# An antibody Fv against a Roadblock/LC7 domain

This site asks a binder to cover exposed hydrophobic side chains while accommodating the acids and arginines scattered among them, across both strands and loops. The target is a Roadblock/LC7 domain-containing protein from an Armatimonadota bacterium. All structures and binding outcomes here are predicted, not measured.

Target sequence: MEVSVLEAISRMLHIAVEEQGSTLYVQVGDGTEVILRGEESERRILKGPQRVFDQLRSRLLHMARLPAHDPSITREGEILYLVDGQMHTFLFRETRSLLDSRSRLLTLRCLTVE

Starting Fv: VH: EVKLLESGPGLVQPSQTLSLTCTVSGFSLTSNRISWVRQPPGKGLEWIAAILSDGREKYNSALKSRLSINRDTSKSQVFLKMNSLQTEDTAIYFCTRLVNVTTDEYWGPGTMVTVSS VL: DIQMTQSPPSLSASLGDKVTITCQASQDIDKLLAWYQQKPGKAPRQLIRYASELVLGTPSRFSGSGSGRDFSFSISNVASEDIASYYCLQGLDIFTFGAGTKLEIK

Co-folded model of the target and the binder:
């Protein structure tokens, strides 16, 4: 089943809010998957074709207010996203992925509201 | 169930070409990368080559001139060739699915290759 | 290629000790480093990824730290099952293992 970029973002961010303390890992290039890691568990949430994951990366960069092109190994930003009527802040990080300088690993972690 | 299994010749002579096969099951080569890692007896690990999910090849630069890696995705097989074998190439050769983000890293049991006259 | 300098090549420890192993990369690799344990006759096992993240199932007495070029791996409260060789692995463009550290218990 193919999932649109907007559906993928909604699904993964809702899950991250529901499972507080979890980190989302998004592999783009040389593998295309979204992994949710909690303190005692890790599971794949999404898998899809490279083209969809390239679009997912572009959208997340835009949401994090980061430029599309940047030679840095690592870059960071924040994503604000509305989940069930409440605004959440996600810490965003993009780094070059293992074994392939064209691949990217993105991480998102929901900040705990105190 | 994820499995990787190496097969190879066991004993080979110097100057010959090594041919190794990694047969995988439980996952697709079009969605996963496979590496070859070797370990000479009593010595450390040495990564030697990989084939990425899109078919791109990566090689240890010290060995690159003697190596080729390819695959047959329909047969779930990855192939490694190493030319101009020397006794220093004696090692256990592992194929492995080294992963970016999951805890489910998998290694084959390894196959011993002895290079001797 | 990125060189990984791992030290020391061997360690001897008493049960309950804390031991530390280091790896230095020849260039900035951010946190793209993993630590592996290999027991005699077995395939290696990943313990830590991204310099400091414990792989699920890794005991909490294992830890990793560092970024850039300098990385440390520690075992607190060394136990007899920790007898093994330990390797760092960098994976920025290609994979490179450190030379390894053999841990023995006195």
């Amino acid at each position: 089943m193919e999932v649109s970029v907007l559906e993928a973002i909604s699904r993964m961010l809702h899950i991250a809010v529901e499972e507080q303390g979890s980190t989302l890992y998004v592999q783009v290039g040389d593998g295309t998957e979204v992994i949710l890691r909690g303190e005692e568990s890790e599971r794949r949430i999404l898998k899809g074709p490279q083209r969809v994951f390239d679009q997912l990366r572009s959208r997340l960069l835009h949401m994090a207010r980061l430029p599309a092109h940047d030679p840095s190994i690592t870059r960071e930003g924040e994503i604000l996203y509305l989940v069930d009527g409440q605004m959440h802040t996600f810490l965003f990080r993009e780094t070059r992925s293992l074994l392939d300088s064209r691949s990217r690993l993105l991480t998102l972690r929901c900040l705990t509201v105190e | 169930e994820v499995k990787l299994l190496e097969s190879g010749p066991g004993l080979v002579q110097p100057s010959q070409t090594l041919s190794l096969t990694c047969t995988v099951s439980g996952f697709s080569l079009t969605s996963n990368r496979i590496s070859w890692v070797r370990q000479p007896p009593g010595k450390g690990l040495e990564w030697i080559a990989a084939i990425l999910s899109d078919g791109r090849e990566k090689y240890n630069s010290a060995l690159k001139s003697r190596l080729s890696i390819n695959r047959d995705t329909s047969k779930s097989q990855v192939f490694l060739k190493m030319n101009s074998l020397q006794t220093e190439d004696t090692a256990i050769y592992f194929c492995t699915r080294l992963v970016n983000v999951t805890t489910d890293e998998y290694w084959g049991p390894g196959t011993m290759v002895t290079v001797s006259s | 290629d990125i060189q990984m300098t791992q030290s020391p090549p061997s360690l001897s420890a008493s049960l309950g000790d804390k031991v530390t192993i280091t790896c230095q990369a020849s260039q900035d690799i951010d946190k793209l480093l993993a630590w592996y344990q290999q027991k005699p006759g077995k395939a290696p096992r990943q313990l830590i990824r991204y310099a400091s993240e414990l792989v699920l199932g890794t005991p909490s007495r294992f830890s990793g730290s560092g970024s850039g070029r300098d990385f440390s791996f520690s075992i607190s409260n060394v136990a007899s099952e920790d007898i093994a060789s330990y390797y760092c692995l960098q994976g920025l463009d290609i994979f490179t293992f450190g030379a390894g550290t053999k841990l023995e218990i006195k």

Binder residues carry H: or L: for the heavy or light chain and are numbered sequentially along each; target residues have no prefix. Each round changes the parent, the best design so far.

## CDR-L2 and CDR-L3 against the target loops

Round 1 tests L:p.Leu56Lys/L:p.Phe95Arg. L:Leu56 packs against Glu40 and Ser41, and L:Phe95 against Leu98 and Leu99. The predicted interaction loses strength against the parent. The variant cannot be placed reliably; introducing charge at two hydrophobic contacts may be costly.

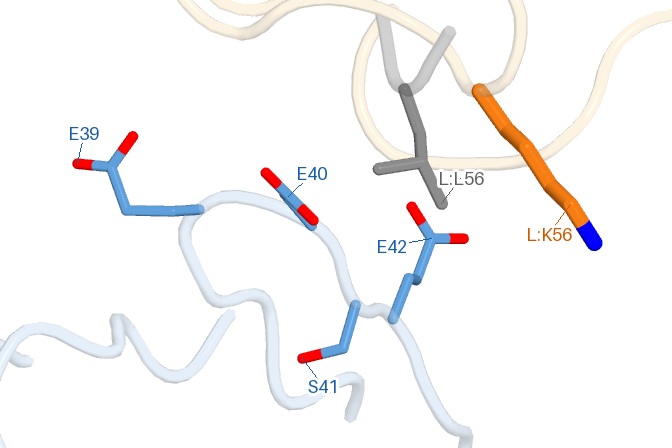
L:p.Leu56Lys near Glu39 to Glu42, with the old side chain gray, the new one orange and target residues blue. In every panel, a dashed line is a polar contact in that particular model; the discussion ignores those that don't recur across predictions.

Round 2, L:p.Asp93Ser, removes an acid that only grazes Leu99, Asp100 and Ser101. Predicted binding trails the parent's by a wide margin. No dependable pose emerges, and such faint contacts do not explain the loss.

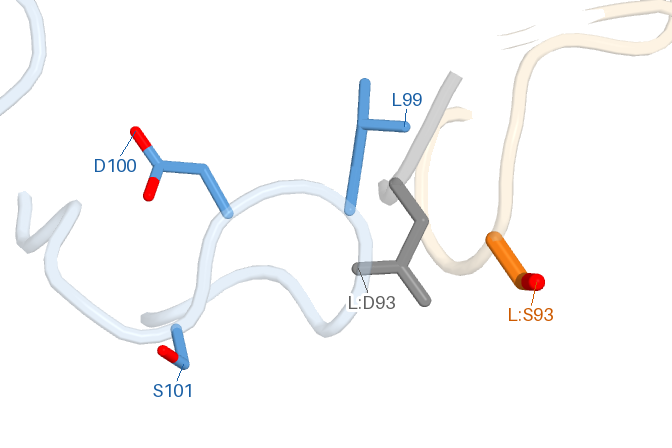
L:p.Asp93Ser beside Leu99, Asp100 and Ser101.

In round 3, L:p.Gly91Asp replaces a glycine that makes a backbone-to-backbone hydrogen bond with Leu99. The prediction classes the change as affinity-reducing. The binding mode is uncertain, but a carboxylate may sit poorly beside this leucine-bearing loop.

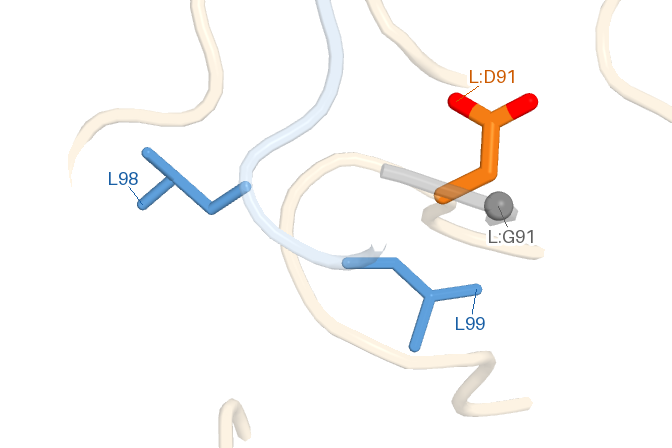
L:p.Gly91Asp near Leu98 and Leu99.

## The strand face and its flanking loops

Round 4 combines H:p.Asn32Tyr/L:p.Glu53Asp. H:Asn32 has no consistent contact, while L:Glu53 hydrogen-bonds to Tyr25. Modelled binding after these changes is weaker. H:Tyr32 packs against and hydrogen-bonds to Glu33, and L:Asp53 keeps the Tyr25 bond while adding a salt bridge to Arg37. However, the pose shifts: H:Arg33 leaves Leu98 and Leu99, and H:Leu52 leaves Asp30. These losses may outweigh the gains, which also include contacts by H:Asp54 and L:Leu92.

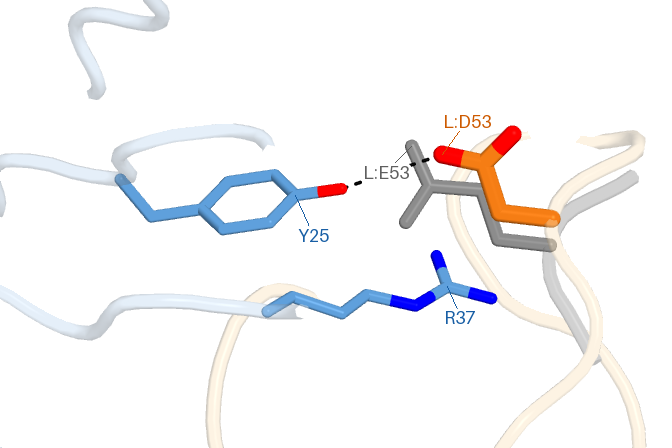
L:p.Glu53Asp with Tyr25 and Arg37.

Round 5 makes L:p.Leu56Gln alone, at the contact with Glu40 and Ser41. Predicted affinity stands below the parent's. The pose is unresolved, but this result and the earlier lysine both suggest that nonpolar packing suits the position, despite its acidic surroundings.

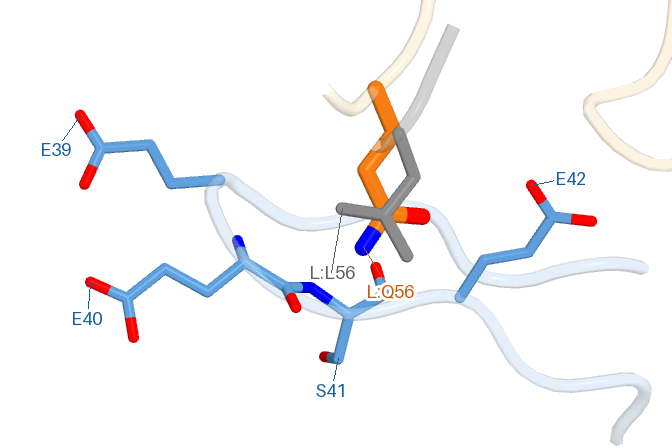
L:p.Leu56Gln beside Glu39 to Glu42.

Round 6 tests L:p.Lys31Gly/L:p.Phe95Trp. L:Lys31 lies near the similarly charged Arg93, and L:Phe95 contacts Leu98 and Leu99. The computed interaction loses strength. L:Gly31 makes no lasting contact, and L:Trp95 packs only on Leu99. L:Leu92 gains contacts with Ile73 and Leu98, while H:Arg33 loses its bond to the Leu98 backbone. The larger ring may fit less well, although the glycine could also be responsible.

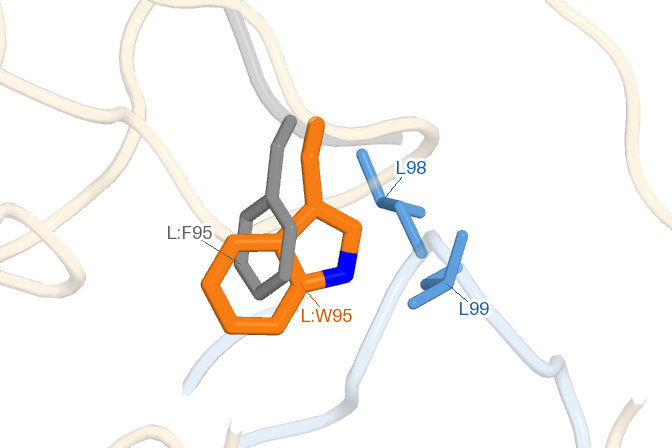
L:p.Phe95Trp near Leu98 and Leu99.

Round 7, H:p.Ser31Arg/L:p.Glu53Gln, replaces a serine that brushes Gly31 and Lys47 and the glutamate bonded to Tyr25. Predicted binding falls short of the parent's. No trustworthy complex results. Both changes add net positive charge, plausibly unwelcome near Lys47 and Arg37.

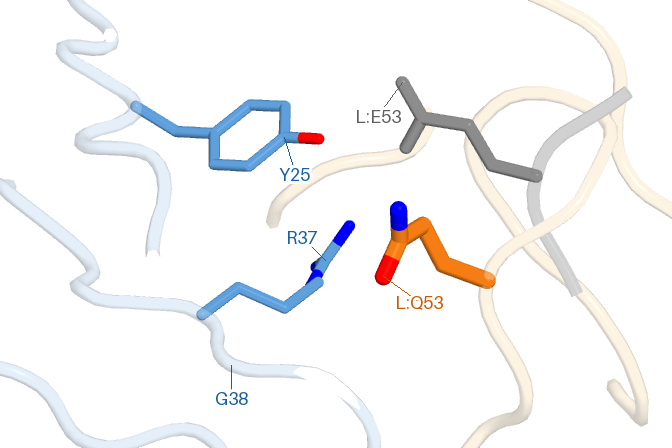
L:p.Glu53Gln near Tyr25, Arg37 and Gly38.

Round 8 pairs L:p.Arg49Asp/L:p.Gly91Tyr. Framework residue L:Arg49 forms a salt bridge with Glu42 despite the nearby Arg37, and L:Gly91 bonds to the Leu99 backbone. The pair is predicted to be strongly affinity-reducing. The model settles on no clear pose; repulsion from Glu42 or crowding by the tyrosine could each contribute.

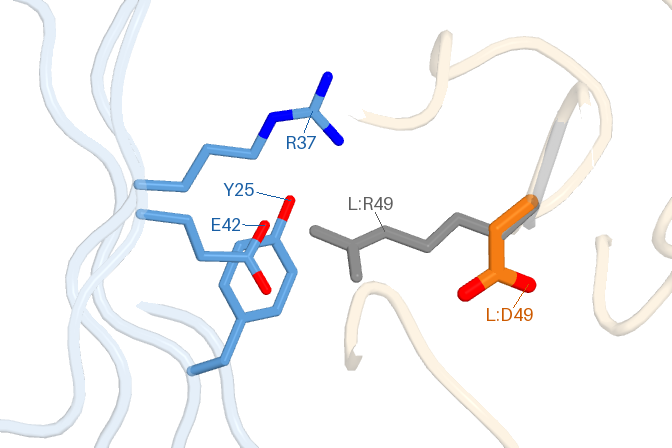
L:p.Arg49Asp laid onto the parent's pose, with Tyr25, Arg37 and Glu42.

## The Leu99 loop and neighboring strands

Round 9 makes L:p.Leu92Ala/L:p.Asp93Pro. L:Leu92 skims the stretch from Arg96 to Ser101, and L:Asp93 its last three residues. Modelled binding is much weaker. The new contacts cannot be established. With both serine and proline variants faring poorly, L:Asp93 may help shape CDR-L3, though losing the leucine could matter too.

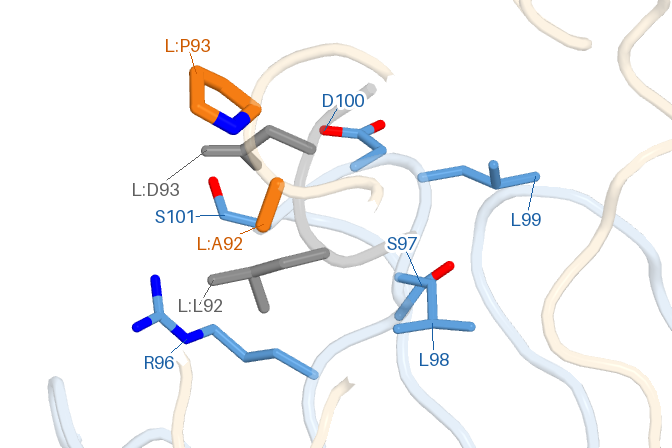
L:p.Leu92Ala/L:p.Asp93Pro along Arg96 to Ser101.

Round 10 tests H:p.Leu52Arg/L:p.Glu53Tyr. H:Leu52 packs against Asp30, Leu99 and Asp100, while L:Glu53 bonds to Tyr25. Predicted affinity stands far below the parent's, and the placement is unreliable. Arginine might seem suited to two aspartates, but it may sacrifice the leucine's fit, and the tyrosine adds bulk while removing an acid.

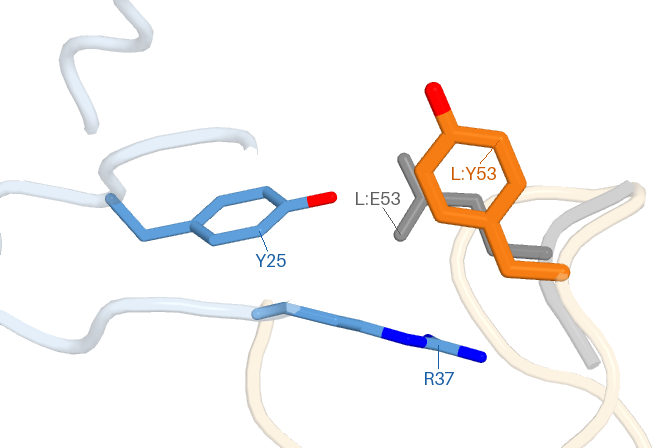
L:p.Glu53Tyr superposed on the parent's pose, near Tyr25 and Arg37.

Round 11 combines H:p.Ser31Arg/H:p.Val101Phe. H:Ser31 lightly contacts Gly31 and Lys47, and H:Val101 nestles among Tyr25, Glu33, Ile35 and Leu105. The predicted interaction loses strength, with no well-defined pose. Phenylalanine may overfill the valine's site, but the arginine, shared with round 7, is also suspect.

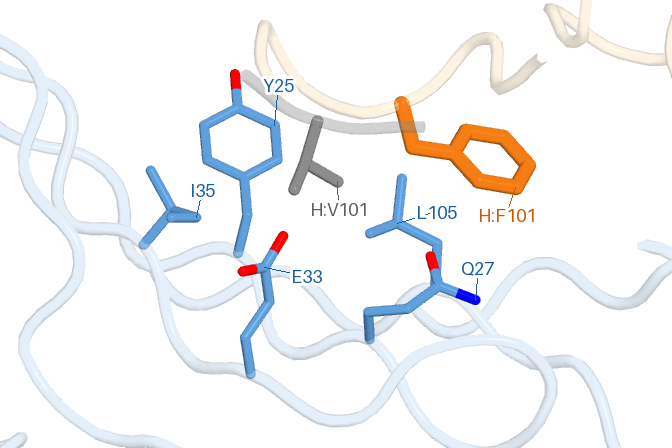
H:p.Val101Phe among Tyr25, Gln27, Glu33, Ile35 and Leu105.

Round 12 makes H:p.Arg56Gln/L:p.Leu54Val. H:Arg56 forms a salt bridge with Asp100 and packs against the like-charged Arg102; the L:Leu54 backbone hydrogen-bonds to Arg37. Computed binding trails far behind the parent's. The geometry is uncertain, but losing the salt bridge is a plausible cause, since valine can in principle keep a backbone bond.

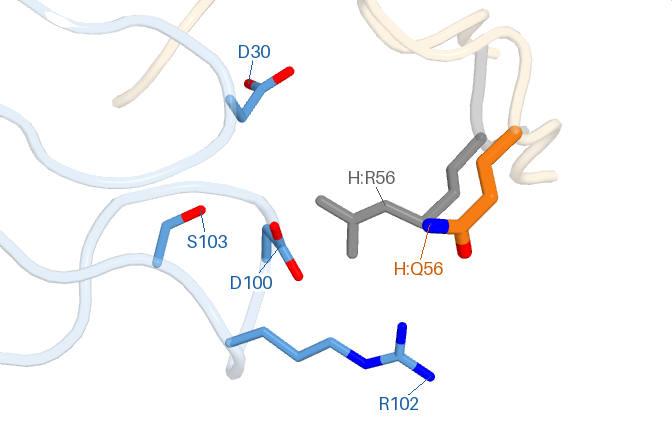
H:p.Arg56Gln overlaid on the parent's pose, with Asp30, Asp100, Arg102 and Ser103.

## The CDR3 loops and the Asp30 contact

Round 13 tests H:p.Asn100Gly/L:p.Gly91Thr. H:Asn100 hydrogen-bonds to Gln27, and L:Gly91 to the Leu99 backbone. The prediction classes the pair as strongly affinity-enhancing, and it becomes the parent. H:Gly100 has no stable contact, and L:Thr91 only grazes Ser97. Elsewhere, H:Asp54 gains a salt bridge to Arg102, L:Tyr50 a hydrogen bond to Thr74, and L:Leu92 packing against Ile73. H:Arg33 releases Leu98 and Leu99, and H:Leu52 releases Asp30.

The benefit therefore seems indirect, perhaps from resettled CDR3 loops, and neither change can be credited alone. Round 4 shows several of the same contact shifts with the opposite outcome, so those cannot be the whole explanation.

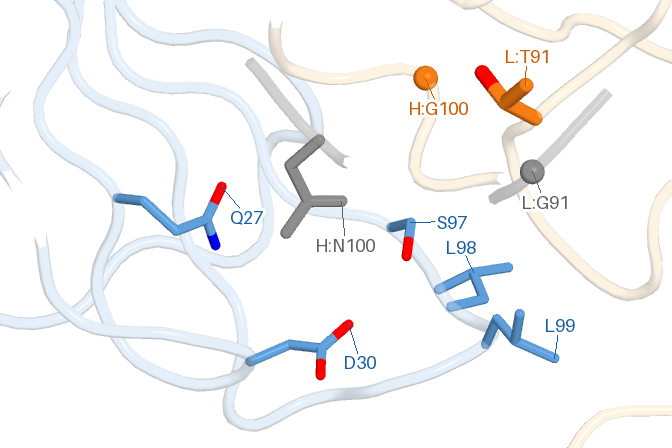
H:p.Asn100Gly/L:p.Gly91Thr with Gln27, Asp30, Ser97, Leu98 and Leu99.

Round 14 pairs H:p.Arg33Glu/L:p.Arg49Trp. In the new parent, H:Arg33 packs against Asp30 and forms a salt bridge with it, while L:Arg49 lies near Arg37. Predicted binding is much weaker, and no convincing pose is found. Glutamate would probably repel Asp30, and tryptophan may crowd the interface.

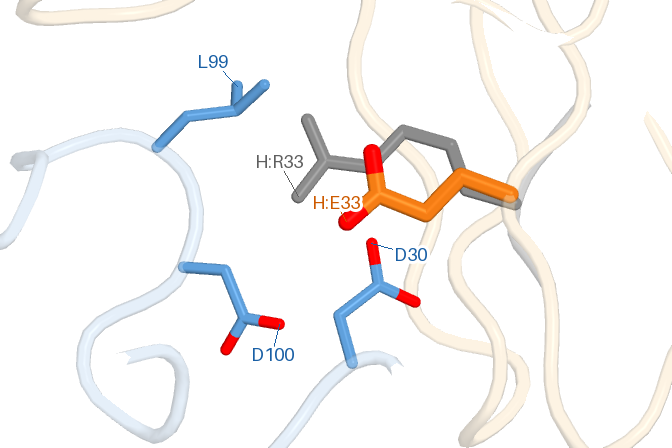
H:p.Arg33Glu mapped onto the parent's pose, near Asp30, Leu99 and Asp100.

Round 15, L:p.Phe95His, changes a ring that now packs only on Leu99. Predicted affinity stands above the parent's, and the change is kept. L:His95 makes just a glancing contact with Leu99, while L:Leu32 gains packing against Ser97. A smaller ring may let the target loop settle closer, consistent with the poorer results for the larger arginine and tryptophan, although each of those had a partner change.

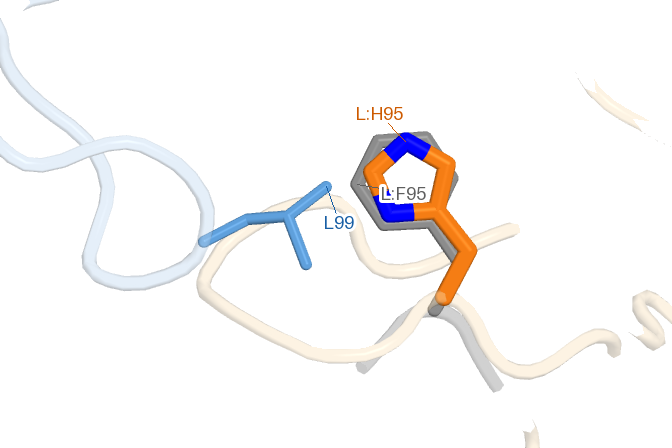
L:p.Phe95His beside Leu99.

## The resulting interface

The best design carries H:p.Asn100Gly/L:p.Gly91Thr/L:p.Phe95His. Its interface is modelled with confidence, and its predicted binding is far stronger than that of the starting Fv.

Final Fv: VH: EVKLLESGPGLVQPSQTLSLTCTVSGFSLTSNRISWVRQPPGKGLEWIAAILSDGREKYNSALKSRLSINRDTSKSQVFLKMNSLQTEDTAIYFCTRLVGVTTDEYWGPGTMVTVSS VL: DIQMTQSPPSLSASLGDKVTITCQASQDIDKLLAWYQQKPGKAPRQLIRYASELVLGTPSRFSGSGSGRDFSFSISNVASEDIASYYCLQTLDIHTFGAGTKLEIK

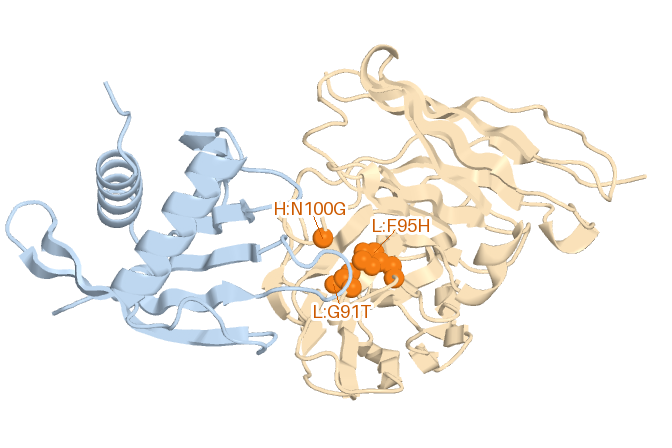
The whole final complex, with the target pale blue, the binder pale orange and side chains that differ from the start as orange spheres.

The predictions favor charged partners at specific points: H:Arg33 for Asp30, H:Arg56 for Asp100, L:Arg49 for Glu42 and L:Glu53, in the final pose, for Arg93. They also favor compact aliphatic residues, with H:Leu52 against Asp100, H:Val101 against Leu105 and L:Leu56 against Arg37 and Glu40 to Glu42. L:Asp30 and L:Tyr50 hydrogen-bond to Thr74, and H:Thr103 to Glu42.

At the Leu99 loop, L:Leu92 packs on Leu98 and nearby Ile73 and bonds to the backbones of Leu98 and Leu99, with L:Asp93 and H:Lys58 adding contacts. The preferred arrangement has histidine at L:95, and threonine at L:91 together with glycine at H:100.

Single changes argue against serine at L:93, aspartate at L:91 and glutamine at L:56. Paired changes give less certain warnings against removing the salt-bridging arginines or placing larger side chains at H:31, H:52, H:101, L:53 and L:95. Across these predictions, overall fit appears to matter more than adding direct contacts.